# Fitting a nanobody to an AraC/XylS-type helix-turn-helix domain

The site on this gammaproteobacterial HTH araC/xylS-type domain-containing protein posed a mixed chemical problem. Acidic side chains and exposed backbone lay beside nonpolar patches on helices and loops, so a binder had to cover the greasy surface without stranding the polar groups next to it.

Target: MSSKLSGVLSEDQVHLEPDLNLLRLAKQVGEPAQYVSQTLSQQLDTNFFDFINRARVEAAKALLTNTVDSVLDIAYATGFNWRSSFYKAFRHYTNQTPSQYRNA

Starting nanobody: QVQLVESGGGLVQAGDSLRLACAASGITFNPYQMGWFRQAPGKEREYIARIIRRRNTTYYADSVKGRYTISRDNAKNTAYLQMNSLKPEDTANYYCAAFYILDSYSGGLVRAYWGQGTQVTVSS

Predicted starting complex, target first:
Amino acid sequence: MSSKLSGVLSEDQVHLEPDLNLLRLAKQVGEPAQYVSQTLSQQLDTNFFDFINRARVEAAKALLTNTVDSVLDIAYATGFNWRSSFYKAFRHYTNQTPSQYRNA
Amino acid sequence: QVQLVESGGGLVQAGDSLRLACAASGITFNPYQMGWFRQAPGKEREYIARIIRRRNTTYYADSVKGRYTISRDNAKNTAYLQMNSLKPEDTANYYCAAFYILDSYSGGLVRAYWGQGTQVTVSS
């Protein structure tokens, strides 16, 4: 099960989809949502929001380093719909703003 | 070299419909996502509609849900935005975007390409 969850990030890039939720993730891996949630908590020591937002922020870090795209455009490219949610997630996982990260 | 060209904008009356088109060229592969965004004067660019390559799944911002329909024609590398029941609040510069995964091996290097925009003005 945990390998299926890692596979949908690396192979299908599901974390880049806007408005992804647990039901859609479960459908993508072909398992019941309760089982997916249980696997995240028990085997991966995480939850749905952390699992997806961590992957989104990793993709955003790569764009910040490798492109000159604006921070807002990077947020859209990595599955966020709002600048505020992107900044909150980015600071949560990196302790930096996107601009600080790009300039470091 | 990817280029996106929007068309179909113009001046219309409240309640009218418009259809925007976004033609992509220089693309060897279909993008994993295309979307429409808009920017009104003095505001940030906002998301309005996206379509995902896998199963053509569509997403809409609440402000346009039920009035706008995004679609794509993969044979023509073109995305469309059908806008119905237009309101003065819909006045903005409308941009299309295409999102590519350049390296799927390790979480992906993503590239976003943006068009130059097409103006939609809705008078009351």
């Amino acid at each position: 099960m945990s390998s299926k969850l890692s596979g949908v990030l690396s192979e299908d890039q599901v974390h880049l989809e806007p408005d992804l939720n647990l039901l859609r993730l479960a459908k993508q891996v072909g398992e019941p949502a309760q089982y997916v949630s249980q696997t995240l908590s028990q085997q991966l020591d995480t939850n749905f929001f952390d699992f997806i937002n961590r992957a989104r922020v990793e993709a955003a870090k790569a764009l910040l380093t490798n492109t000159v795209d604006s921070v807002l455009d990077i947020a859209y490219a990595t599955g966020f719909n709002w600048r505020s949610s992107f900044y909150k997630a980015f600071r949560h996982y990196t302790n930096q703003t996107p601009s600080q990260y790009r300039n470091a | 070299q990817v280029q996106l060209v929007e068309s179909g904008g113009g001046l219309v009356q409240a309640g009218d419909s418009l259809r925007l088109a976004c033609a992509a060229s220089g693309i060897t592969f279909n993008p994993y996502q295309m979307g429409w965004f808009r920017q009104a004067p003095g505001k940030e660019r906002e998301y309005i509609a996206r379509i995902i390559r896998r199963r053509n799944t569509t997403y809409y911002a609440d402000s346009v849900k039920g009035r706008y329909t995004i679609s794509r024609d993969n044979a023509k590398n073109t995305a469309y935005l059908q806008m119905n029941s237009l309101k003065p609040e819909d006045t903005a510069n409308y941009y299309c975007a295409a999102f590519y995964i350049l390296d799927s091996y390790s979480g992906g290097l993503v590239r976003a390409y943006w068009g130059q925009g097409t103006q939609v003005t809705v008078s009351s």

All structures and binding effects described here were computed, and none was measured. Numbering runs sequentially along each chain, without an antibody scheme.

In the starting model, the nanobody's framework lay against the target's Leu72, Asp73, Tyr76 and Arg83. CDR2 covered the target loop from Glu17 to Asp19, while CDR1 and CDR3 reached the target's Leu16 and Ala77. Each round tested one edit on the template, the best design up to that point.

## Round 1: G107P

G107P in CDR3 was predicted to be neutral, and the template stayed unchanged. Gly107 had only grazed the target's His15, whereas proline made a backbone hydrogen bond to it and rested against Glu58 and Ala59. Contacts also shifted elsewhere, with the binder's Tyr47 leaving the target's Tyr76, so gains and losses may have cancelled.

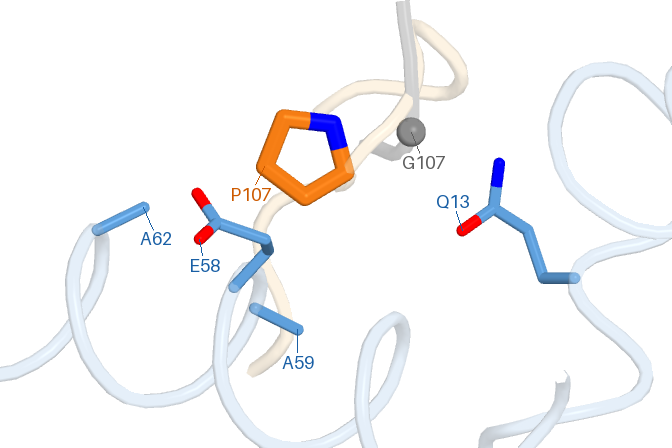
G107P beside the target's Gln13, Glu58, Ala59 and Ala62, with the old residue in gray, the new one in orange and target residues in blue. Dashes in these pictures mark polar contacts in a single prediction; some don't hold up in repeat predictions, and the text doesn't count them.

## Round 2: Y59I

With Y59I in CDR2, the modelled interaction got stronger, and the edit entered the template. Tyr59 had hydrogen-bonded to the target's Glu17 and Arg24 and lain against Pro18, Asp19 and Arg24. Isoleucine kept only the packing on Pro18 and Asp19, while the binder's Ile52 gained Pro18 and its Arg54 bonded to the backbone of the target's Asp12. A compact hydrophobe probably let CDR2 settle better around the proline ring.

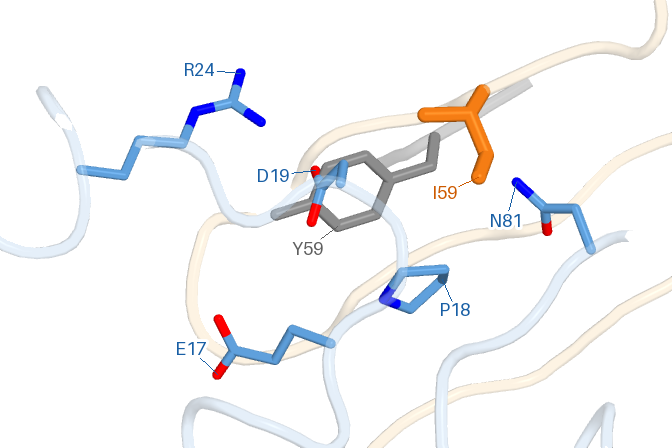
Y59I with the target's Glu17, Pro18, Asp19, Arg24 and Asn81.

## Round 3: I101K

I101K in CDR3 was expected to enhance affinity and was carried forward. Ile101 had simply leaned on the target's Gln13. Lysine kept that contact and added packing on Leu16, a hydrogen bond to the Asp12 backbone and a salt bridge with Glu17. A long chain ending in a positive charge seemed well matched to this acidic stretch, although the binder's Arg54 lost its own bond to Asp12.

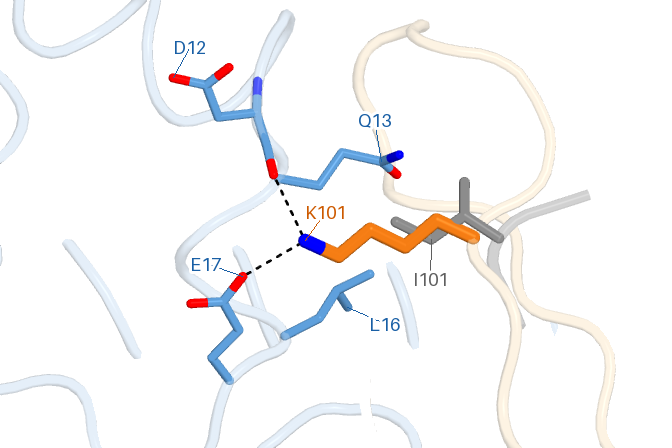
I101K among the target's Asp12, Gln13, Leu16 and Glu17.

## Round 4: I52L

I52L in CDR2 made the nanobody far less likely to bind, by the model, and was dropped. Ile52 had sat against the target's Pro18 and Asp19, but the leucine variant could not be placed reliably. The two residues are isomers, which suggested that shape, perhaps the branch at the beta carbon, mattered beyond hydrophobicity.

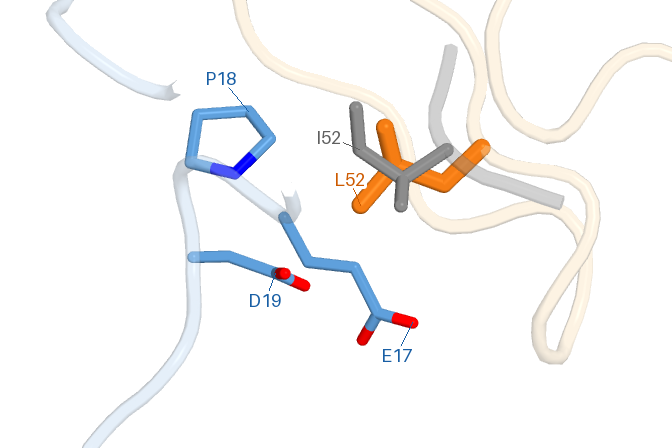
I52L near the target's Glu17, Pro18 and Asp19.

## Round 5: S106A

S106A in CDR3 left the modelled interaction essentially unchanged and was not adopted. Neither serine nor alanine touched the target consistently, so the hydroxyl appeared dispensable.

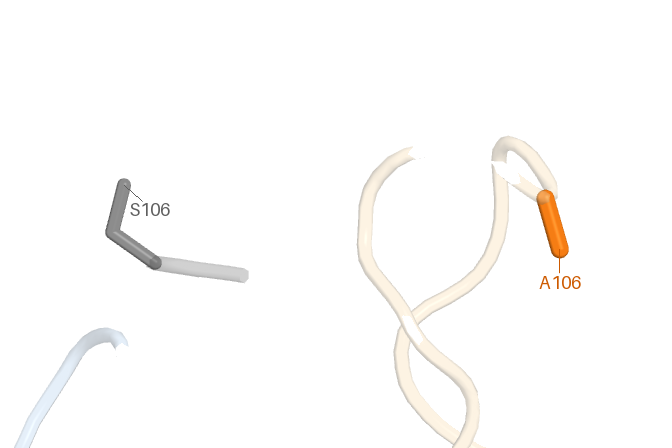
S106A, with the old binder laid onto the new pose and no target residue close enough to draw.

## Round 6: F99L

F99L in CDR3 was predicted to be strongly deleterious, so phenylalanine stayed. Its ring had rested on the target's Ala77, and with leucine the model found no convincing arrangement of the complex. A smaller, nonplanar side chain may have filled that space poorly.

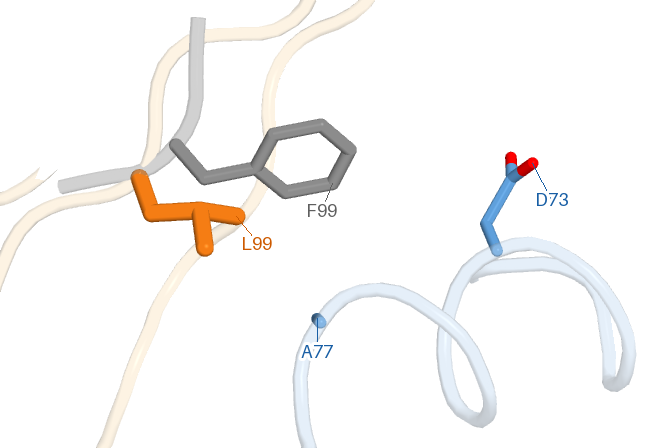
F99L with the target's Asp73 and Ala77.

## Round 7: L102F

L102F in CDR3 was expected to reduce affinity sharply and was discarded. Leu102 had only brushed the target's Gln13, yet the variant's binding mode was uncertain. So slight a contact did not explain the result, though the larger ring might have disturbed the loop.

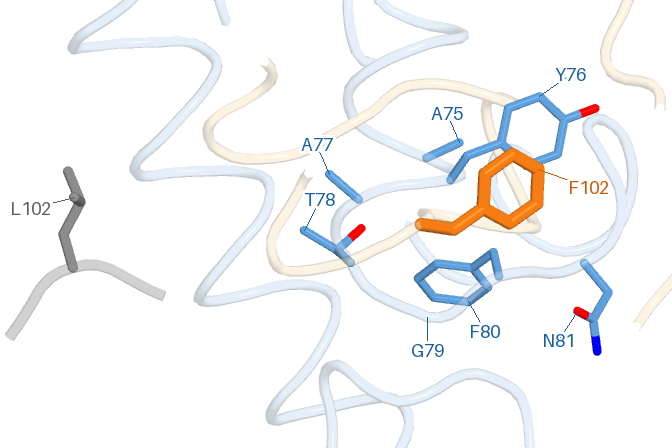
The L102F variant laid onto the earlier design's pose, with target residues Ala75 through Asn81.

## Round 8: R55H

The modelled interaction became much weaker with R55H in CDR2, and the template kept its arginine. Arg55 had formed salt bridges with the target's Glu17 and Asp19 while lying against Arg24, despite their like charges. Histidine, shorter and mostly uncharged, made only glancing contact with Glu17, Asp19 and Gln28. Losing both bridges was the likely cost.

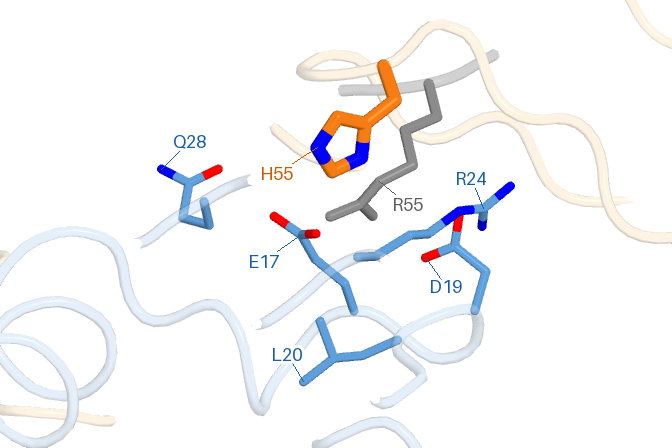
R55H facing the target's Glu17, Asp19, Leu20, Arg24 and Gln28.

## Round 9: I59T

I59T was predicted to be deleterious and was set aside. Ile59 had covered the target's Pro18, whereas threonine held no lasting contact. Threonine is also beta-branched, but it is smaller and more polar, so it presumably offered the ring too little nonpolar surface.

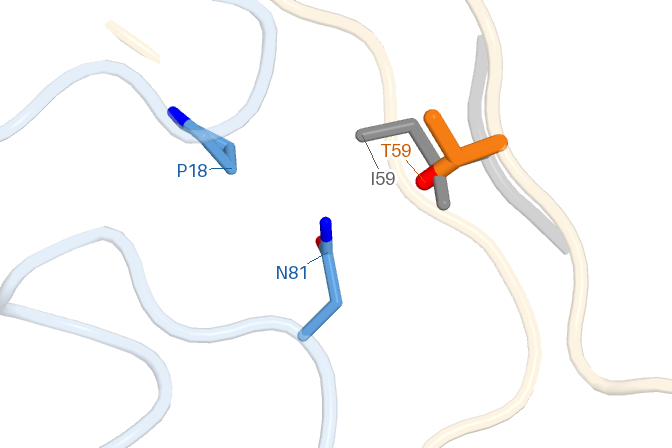
I59T with the target's Pro18 and Asn81.

## Round 10: R54S

By the model, R54S in CDR2 left the nanobody much less likely to bind, and it went no further. Arg54 had lain along the target's Glu17 and formed a salt bridge with it. The serine variant gave no trustworthy complex, plausibly because serine had neither the reach nor the charge for that pairing.

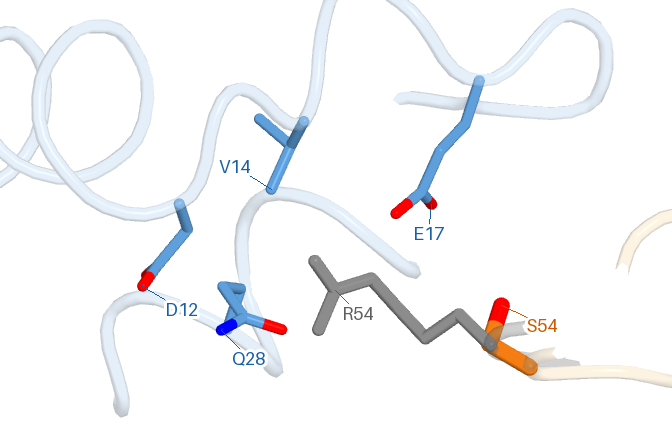
R54S near the target's Asp12, Val14, Glu17 and Gln28.

## Round 11: R55L

A large drop in affinity was expected from R55L, which was not kept. Leucine preserved the packing on the target's Arg24 and removed the like-charge pairing, but it gave up the bridges to Glu17 and Asp19. Together with the histidine result, this implied that pairing with the two acids outweighed any repulsion from Arg24.

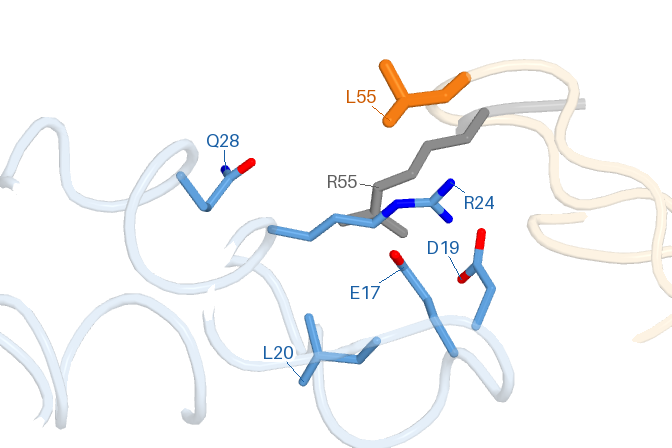
R55L with the target's Glu17, Asp19, Leu20, Arg24 and Gln28.

## Round 12: S106T

S106T was predicted to be highly deleterious, and serine remained. Ser106 had no persistent partner on the target, yet the threonine variant could not be positioned with confidence. The contacts offered no explanation. Since alanine had been tolerated, the added bulk or branching may have upset the CDR3 conformation.

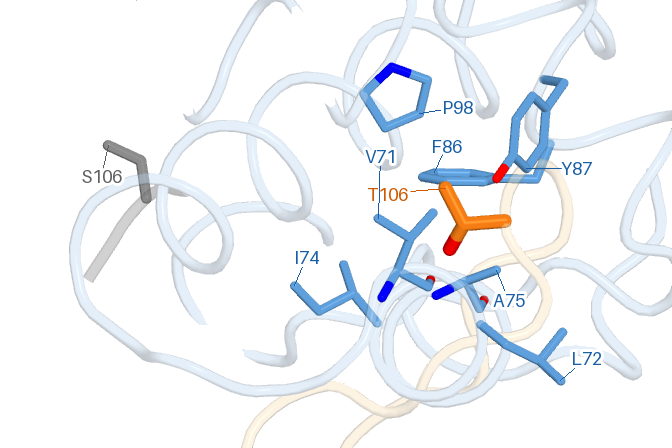
The S106T variant laid onto the earlier design's pose, with the target's Val71, Leu72, Ile74, Ala75, Phe86, Tyr87 and Pro98.

## Round 13: Y32D

Y32D in CDR1 was predicted to be beneficial and joined the template. Tyr32 had packed against the target's Leu16 and hydrogen-bonded to the Ala77 backbone, while aspartate kept no regular contact. Elsewhere, the binder's Glu44, Arg45 and Arg54 picked up contacts with the target's Leu72, Tyr76 and Asp12, respectively, and its Gln33, Thr57 and Lys101 each lost one. Removing the ring may have let the nanobody reseat, but the contacts did not clearly account for the gain.

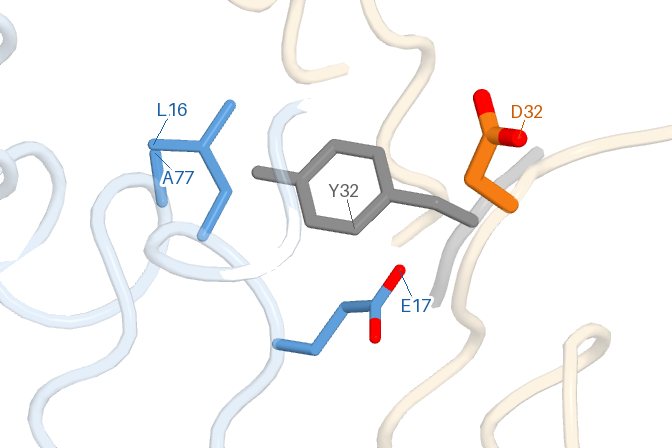
Y32D beside the target's Leu16, Glu17 and Ala77.

## Round 14: I52Y

I52Y made the modelled interaction far weaker and was rejected. Tyrosine traded isoleucine's packing on the target's Pro18 and Asp19 for packing on Glu17 and a hydrogen bond to Asp19. The binder's Gln33 also came off Pro18. As with leucine, a differently shaped side chain seemed to spoil the fit, and a new hydrogen bond did not compensate.

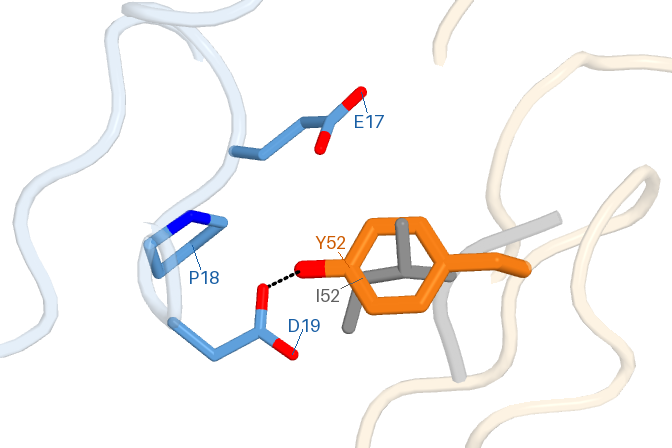
I52Y against the target's Glu17, Pro18 and Asp19.

## Round 15: F99Y

F99Y was expected to reduce affinity greatly, leaving the template as it was. Phe99 by then touched both Tyr76 and Ala77 of the target, and tyrosine retained only Ala77. The binder's Arg45 and Tyr47 lost backbone hydrogen bonds to Tyr76, and its Glu44 left the target's Leu72. With leucine also disfavored, the position appeared to need an aromatic ring without an added hydroxyl.

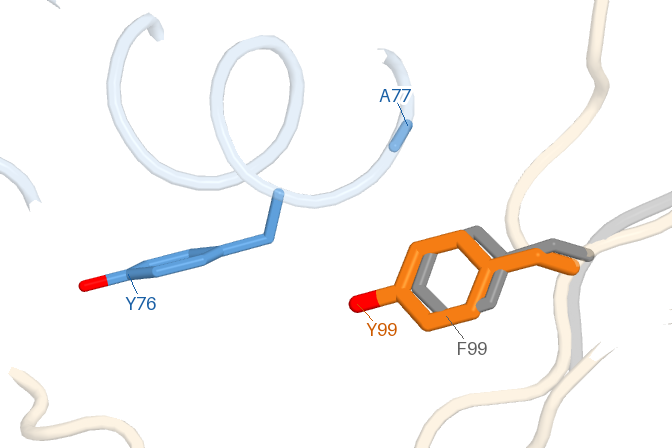
F99Y with the target's Tyr76 and Ala77.

## Round 16: I59S

The nanobody was less likely to bind with I59S, by the model, so isoleucine stayed. Like threonine, serine lost hold of the target's Pro18. The binder's Gln33 also left Pro18, and its Tyr47 lost contacts with the target's Tyr76. A medium-sized hydrophobe thus seemed to suit this position better than tyrosine or a small polar residue.

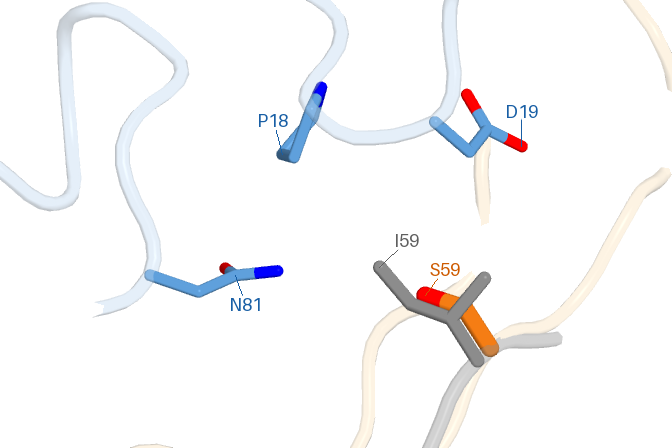
I59S near the target's Pro18, Asp19 and Asn81.

## Round 17: L109P

L109P in CDR3 strengthened the modelled interaction and became part of the template. Leu109 had only skimmed the target's Gln13, Ala62 and Leu63. Proline nestled against Ala59 and Leu63 of the target and made a backbone hydrogen bond to Gln13. Its ring probably restrained the loop while presenting a compact nonpolar face to the helix.

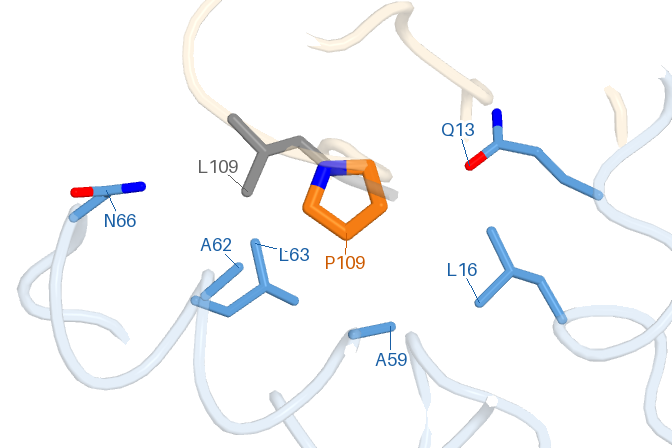
L109P among the target's Gln13, Leu16, Ala59, Ala62, Leu63 and Asn66.

## Round 18: I52N

I52N was predicted to be severely deleterious and was not retained. Isoleucine's packing on the target's Pro18 and Asp19 gave way to a complex the model could not settle. A polar amide presumably covered proline poorly, and alongside leucine and tyrosine it suggested that both shape and nonpolar character counted here.

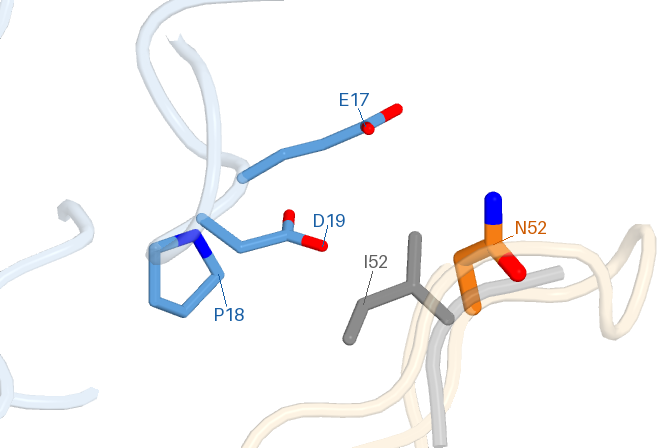
I52N with the target's Glu17, Pro18 and Asp19.

## The final design

The best design carried Y32D/Y59I/I101K/L109P. It was predicted to bind far more strongly than the starting nanobody, and its interface was modelled with confidence.

Final nanobody: QVQLVESGGGLVQAGDSLRLACAASGITFNPDQMGWFRQAPGKEREYIARIIRRRNTTIYADSVKGRYTISRDNAKNTAYLQMNSLKPEDTANYYCAAFYKLDSYSGGPVRAYWGQGTQVTVSS

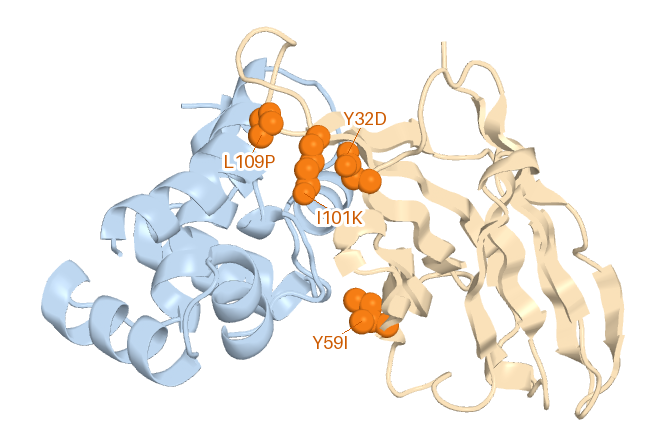
The whole final complex, with the target in pale blue, the binder in pale orange and the side chains that differ from the start as orange spheres.

## What this target wants from a binder

The predictions favored long, positively charged side chains around the target's acidic loop. The binder's Arg54, Arg55 and Lys101 all paired with Glu17, and Arg55 also reached Asp19. Between those acids, the target's Pro18 was best served by compact hydrophobes, with isoleucine preferred at binder positions 52 and 59.

On the helices, the model favored an unsubstituted aromatic ring at binder position 99 against the target's Tyr76 and Ala77, and proline at 109 against the target's Ala59 and Leu63. The binder's Phe37, Tyr47 and Arg50 also engaged Tyr76, while its Glu44 and Arg45 formed salt bridges with the target's Arg83 and Asp73, respectively. Those residues were never edited, so their importance was inferred from contacts alone. Aspartate was preferred to tyrosine at binder position 32, for unclear reasons.

The predictions argued against removing the binder's charges at 54 and 55, placing small polar residues at 59, or adding bulk at 102 and 106. They also disfavored even conservative swaps at 52 and 99, where fit appeared to matter more than an extra hydrogen-bonding group.